# Minibinder design against an HD/PDEase domain-containing protein

The target is an HD/PDEase domain-containing protein from Candidatus Woesearchaeota.

Target sequence: MIPSREQCLRVLDEMPENVKQHCFAVEAIAVREAERLGADVKLCSRAALLHDCRRLSPEHADVAADLVAAKCWPELATAIRRHPLHCILTDPPHTMEERIVFYADKRVIGSKEVSLDERLSDIVERYGKDPQSKKTLLAAAQKARELEEQLRANSGSLQSRLPPQERTKENIHSQD

Starting binder sequence: MKSYRERFLEALKNLDFEELYKLFKELYEGSDDGDEKISEEEAKKFFKKHLLETLEHFKKYLSEKQYKEVKKKIEEELKK

In silico complex, binder last:
Amino acid sequence: MIPSREQCLRVLDEMPENVKQHCFAVEAIAVREAERLGADVKLCSRAALLHDCRRLSPEHADVAADLVAAKCWPELATAIRRHPLHCILTDPPHTMEERIVFYADKRVIGSKEVSLDERLSDIVERYGKDPQSKKTLLAAAQKARELEEQLRANSGSLQSRLPPQERTKENIHSQD
Amino acid sequence: MKSYRERFLEALKNLDFEELYKLFKELYEGSDDGDEKISEEEAKKFFKKHLLETLEHFKKYLSEKQYKEVKKKIEEELKK
Repeated sequence: MIPSREQCLRVLDEMPENVKQHCFAVEAIAVREAERLGADVKLCSRAALLHDCRRLSPEHADVAADLVAAKCWPELATAIRRHPLHCILTDPPHTMEERIVFYADKRVIGSKEVSLDERLSDIVERYGKDPQSKKTLLAAAQKARELEEQLRANSGSLQSRLPPQERTKENIHSQD
Repeated sequence: MKSYRERFLEALKNLDFEELYKLFKELYEGSDDGDEKISEEEAKKFFKKHLLETLEHFKKYLSEKQYKEVKKKIEEELKK
């Protein structure tokens, strides 16, 4: 069962304003990507809203995933549990919706949309202080870049799934 | 150096609420989700609400006796 947006906002109200604004920014990107890719927009919206609903807790992705599963929202749980960057190496996002939520979270610093490269550089600088952590984070970052290429190929695939003459028109107009 | 998991478990087993609140504040202020600092009073208010949930998350690392003792003390802390 997928919660309503209002149910998610009530859960998120327990968090400080900066965490709420971060989750809203991630939701906006996740919805945009889900619409573009033909994925489950509601699931992406709700998983994005709740991915940091336990940001104040140790191991916050697992705590948030367990919370939503306990609320009978199991479809959100795997997208939330797998959203941290390191999971792409050990328990990667699998479904399109999980991949969209993972990606959307890596397009935000604070409440501001940024490039994937900017976000990944920030993560490596904050958390890659020793050589082993840096090596692991750089490997995860490379996998995240591959994920972005896969998602962009699917969106460009509207044009490669359509006859060639239609592809040219959409490129010109979609830049807006 | 001890992981946050190890530090939280040790603080829970020792019933060290001051250390628990310090660890929660440290995690919050060290995050890349924002630059905002949180006051000690706000930190205690937020983290106090989440103490039982945190215990349940770490339950698998505690003996049944440890879990029951820690839970009782958290419930007493919540009444303060």

All structures here are computed, and every statement about binding comes from a prediction of the interface, not a measurement.

## Around the target's P58 and E59

The first design carries F58Y, in the binder's helix 3, and is predicted to bind more weakly than the starting sequence. Both rings rest on P58, which lies in a target loop. Elsewhere, binder H57 stops packing against target E59, and binder D32 loses contact with target R126. The added hydroxyl finds no hydrogen-bond partner on the target, so it may bring a polar group to a nonpolar contact for no return. The starting sequence remains the incumbent, the best design so far.

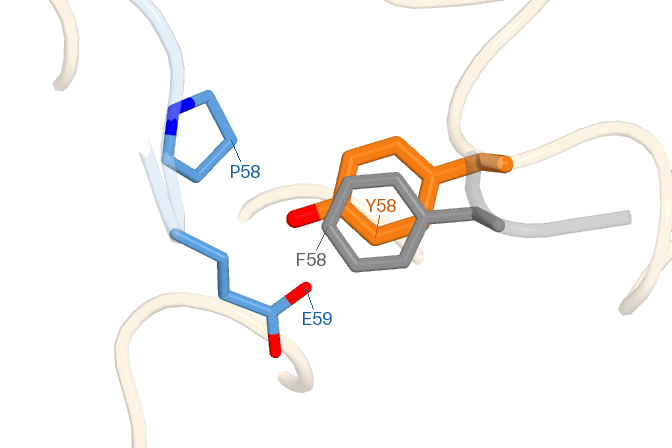
F58Y beside target P58 and E59, with the old side chain in gray, the new one in orange and the target's residues in blue. The close-ups each come from a single predicted structure, whose polar contacts are dashed; the text goes by what most predictions agree on, which may be fewer bonds.

F8V, in helix 1, is expected to reduce affinity. Binder F8 also lies against target P58, whereas the shorter valine hardly reaches it. The binder's Y4 comes into contact with the proline and its L27 gains contacts with target R55 and S57, but binder F24 leaves P58, and the packing on target R54 by H50 and on R126 by D32 is lost. A broad aromatic face probably covers the proline ring better than a small branched side chain can. F8 stays.

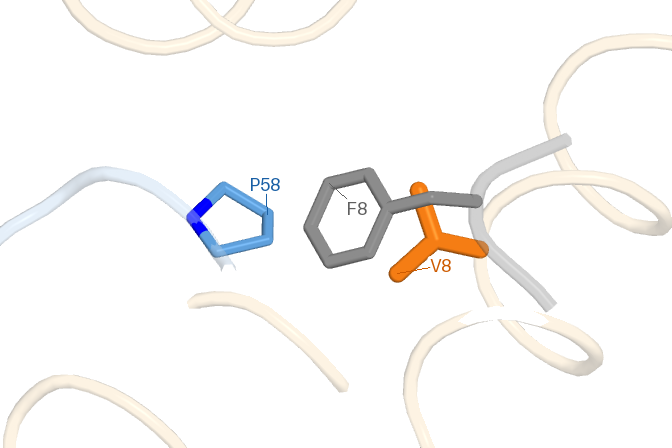
F8V, shown with target P58.

With R5E, also in helix 1, the binder is predicted to bind far more weakly. Binder R5 forms a salt bridge with target E59. The mutant cannot be placed on the target with confidence, so its contacts are unknown. The likely cause is the charge reversal, which replaces an attraction with repulsion between carboxylates. The incumbent keeps its arginine.

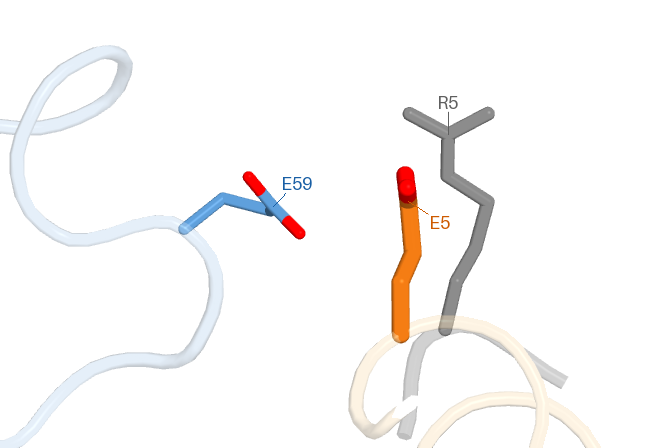
R5E, shown with target E59.

L27I, in helix 2, is expected to enhance affinity greatly. The leucine touches only target P58, while the isoleucine lies along L56, S57 and P58. Helix 3 adjusts too: binder T54 now packs against target S57 and hydrogen-bonds to it, and binder H50 gains a hydrogen bond to target E14, although binder E53 gives up its packing on target R54 and V63. The two side chains are equally large and similarly hydrophobic, so the gain seems to come from shape, with a branch nearer the backbone fitting this loop better. This design becomes the incumbent.

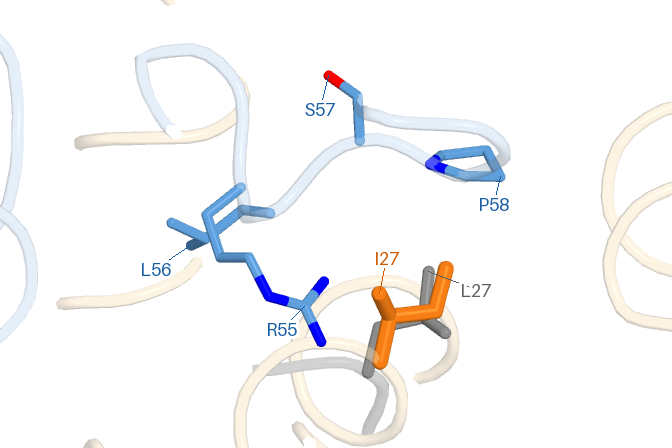
L27I next to target R55, L56, S57 and P58.

At the same position, I27G gives a much poorer predicted binder. All the side-chain packing on target L56, S57 and P58 disappears, and the glycine offers only a backbone hydrogen bond to target R55. Binder Y28 and T54 lose their packing on target N18 and S57, respectively, while Y4 gains a contact with target P58 and E53 with target R54. The result supports the idea that this site needs a well-fitted nonpolar side chain, and glycine may also loosen the helix. I27 is retained.

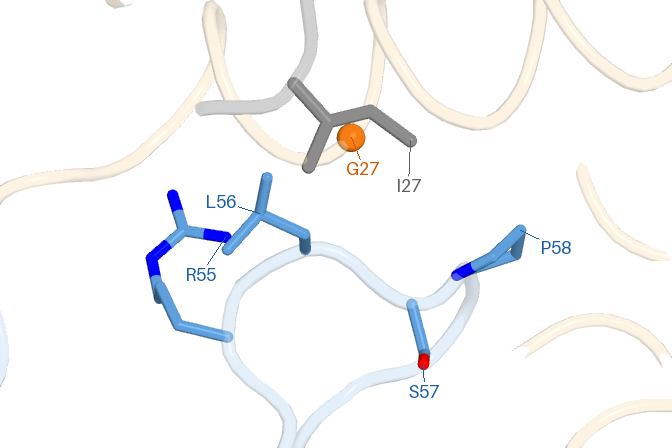
I27G next to target R55, L56, S57 and P58.

H57K, in helix 3, is predicted to destabilize the complex severely. In the incumbent, binder H57 hydrogen-bonds to target E59 and D66 and packs against D62 and V63. Lysine might seem a natural partner for such an acidic patch, yet the model finds no reliable binding arrangement for this mutant. The site may depend on the shape and hydrogen-bond geometry of the imidazole ring, which a positive charge on a flexible chain does not reproduce. The mutation is dropped.

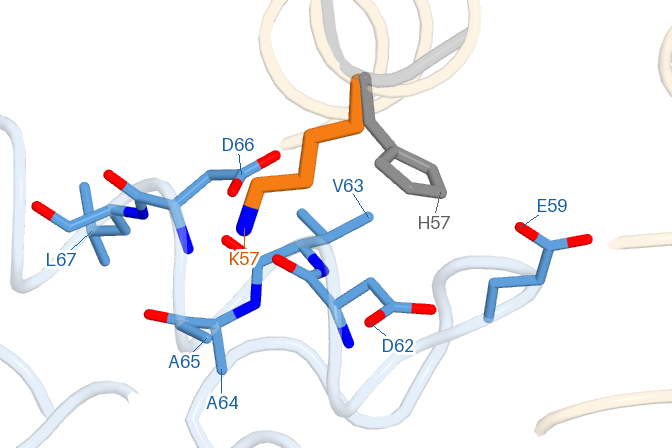
H57K, with the variant laid onto the earlier design's pose, beside target E59 and the stretch from D62 to L67.

The design with F24Y, in helix 2, is predicted to bind more weakly than the incumbent. Binder F24 packs against target L56, and the tyrosine keeps that contact while also reaching S57. Binder T54, however, loses its own packing on S57, and binder E53 gains packing on target R54. As at binder position 58, the hydroxyl makes no hydrogen bond to the target. It may crowd the serine, though these small shifts do not settle the cause. F24 stays.

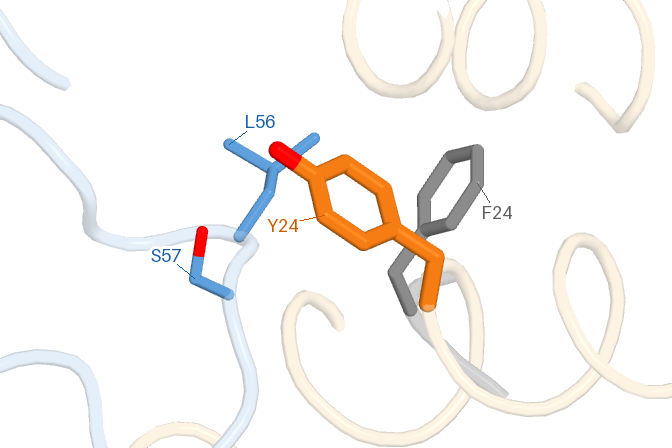
F24Y, shown with target L56 and S57.

## The binder's loop and helix 1

D33F, in the loop between the binder's helices 2 and 3, is predicted to stabilize the complex. The aspartate has a hydrogen bond to target H22 and a salt bridge with R55, but it also sits near the like-charged D52. Phenylalanine trades those polar interactions for packing across target N18, V19, H22 and R55. Binder S31 gains a backbone hydrogen bond to target R126, and binder I38 meets target P16. The losses are binder D35's salt bridge with target R126, H50's hydrogen bond to target E14 and I27's contact with target S57. Covering more surface and removing the repulsion from D52 apparently outweigh them. The new incumbent carries L27I and D33F.

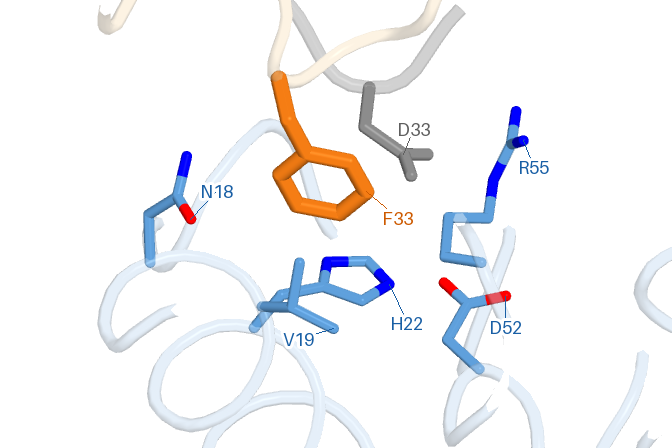
D33F, with the old binder laid onto the new pose, among target N18, V19, H22, D52 and R55.

Back in helix 1, F8I is expected to reduce affinity sharply. Isoleucine still packs against target P58, as the phenylalanine does, but the neighboring contacts suffer: binder I27 leaves target L56, and binder T54 loses both its packing and its hydrogen bond with target S57. Since valine also lowers predicted affinity here, merely touching the proline seems insufficient. The aromatic ring may help hold the binder's helices in position around the target loop. The incumbent is unchanged.

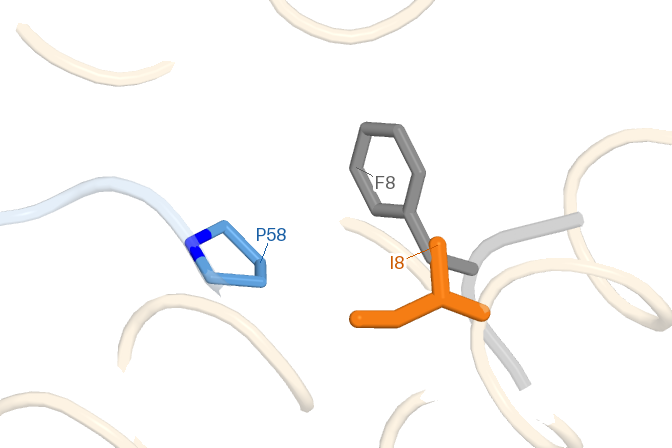
F8I, shown with target P58.

D32E, in the binder's loop, yields a design predicted to bind more tightly. Both acidic side chains form a salt bridge with target R119. The glutamate also packs against target I109 and G110 and hydrogen-bonds to the backbone of G110, while binder I38 loses its contact with target P16. The extra methylene plausibly lets the carboxylate reach a second partner without surrendering the first. D32E joins L27I and D33F in the incumbent.

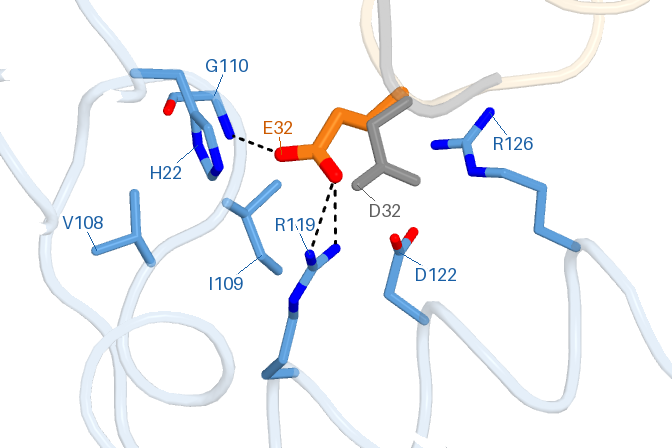
D32E among target H22, V108, I109, G110, R119, D122 and R126.

## The binder's helix 3

F46Y leaves predicted affinity essentially unchanged. Binder F46 lies on target E14, M15 and P16, and tyrosine keeps these contacts and adds L56. Meanwhile, binder T54 loses its packing on target P58. This site appears to have room for a hydroxyl but no particular use for it, so the incumbent keeps F46.

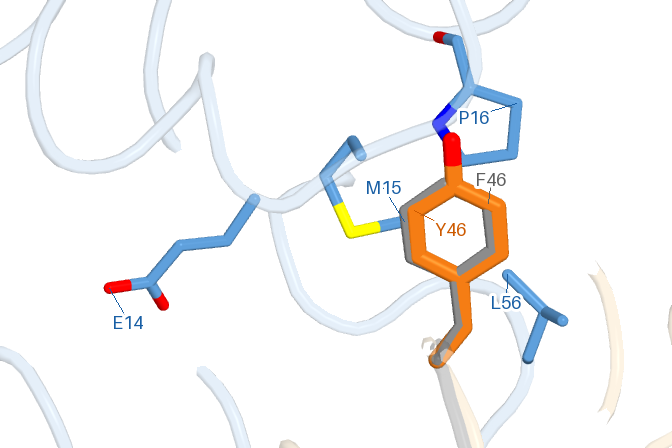
F46Y beside target E14, M15, P16 and L56.

One turn along the helix, H50N makes a poorer predicted binder. Binder H50 hydrogen-bonds to the backbone of target E14 and packs against M15 and R54. Asparagine only grazes target M15, C53, R54, L56 and S57, and binder H57 stops packing on target E59. Although asparagine can often mimic a histidine's hydrogen bond, it appears too small to make that bond or fill the space here. The mutation is not kept.

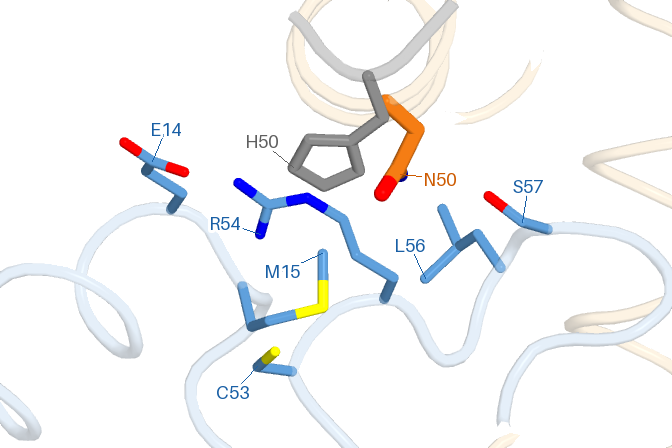
H50N among target E14, M15, C53, R54, L56 and S57.

E53V is predicted to destabilize the complex. Binder E53 forms a salt bridge with target R54 and packs against L67, though it lies close to the like-charged target E14. Valine removes that repulsion and packs on target R54, V63 and L67, but it cannot form the salt bridge. Binder H50 also loses its hydrogen bond to the E14 backbone, and H57 its packing on target E59. The polar interactions seem to be worth more than the added nonpolar contact, and E53 stays.

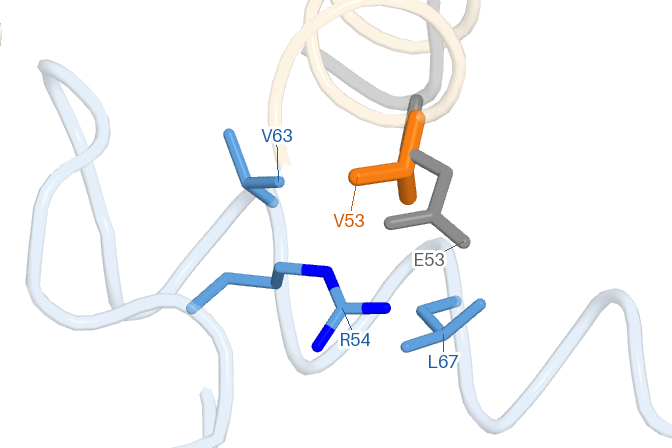
E53V, shown with target R54, V63 and L67.

The H57Y design is predicted to bind more weakly. Tyrosine keeps the histidine's packing on target E59, D62 and V63, but its hydrogen bond goes to D62 instead of E59. The neighboring binder residue, F58, also loses contact with target E59. Taken with the lysine result, this suggests that a compact ring able to hydrogen-bond to E59 suits the site better than either longer side chain. The incumbent keeps H57.

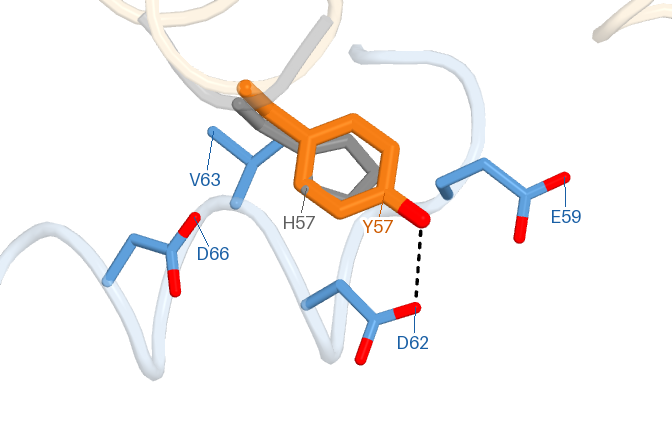
H57Y beside target E59, D62, V63 and D66.

E53L is expected to reduce affinity by a large margin. Like valine, leucine packs on target R54, V63 and L67 at the expense of the salt bridge with R54, and again binder H50 loses its hydrogen bond to the target E14 backbone. Both results point to the value of the glutamate's charge, but the contacts do not explain why leucine costs more. The incumbent stands.

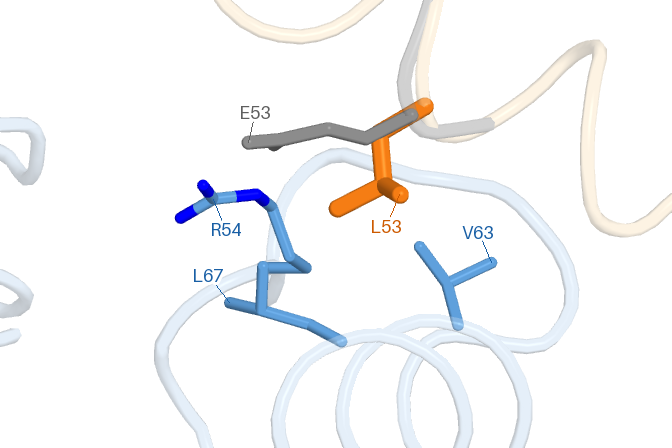
E53L, shown with target R54, V63 and L67.

## The resulting design

The best design overall combines L27I, D32E and D33F. It is predicted to bind far more tightly than the starting sequence, and its interface is modelled with confidence.

Final binder sequence: MKSYRERFLEALKNLDFEELYKLFKEIYEGSEFGDEKISEEEAKKFFKKHLLETLEHFKKYLSEKQYKEVKKKIEEELKK

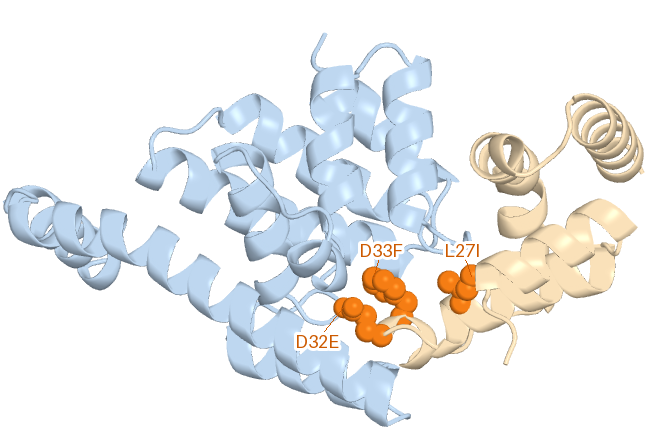
The whole final complex, with the target in pale blue, the binder in pale orange and the side chains that differ from the start as orange spheres.

## What this target wants from a binder

The predictions favor a closely fitted nonpolar surface around the target's L56, S57 and P58. In the binder, that means phenylalanine at positions 8, 24 and 58 and isoleucine at 27, with T54 hydrogen-bonding to target S57. Branched aliphatic residues at 8, tyrosine at 24 or 58 and glycine at 27 all lower predicted affinity. Binder position 46, over target E14, M15 and P16, accepts either phenylalanine or tyrosine.

Around this core, the predictions favor specific polar partners. Target E59 pairs with binder R5 and H57, the target E14 backbone with binder H50, and target R54 with binder E53. The changes to avoid are a charge reversal at 5, lysine or tyrosine at 57, asparagine at 50, and valine or leucine at 53, even where the replacement touches more of the target.

In the binder's loop, the predictions favor glutamate at 32, long enough to link target R119 with the G110 backbone. At 33 they favor an aromatic ring over target N18, V19, H22 and R55, in place of an acid whose salt bridge brings it close to target D52.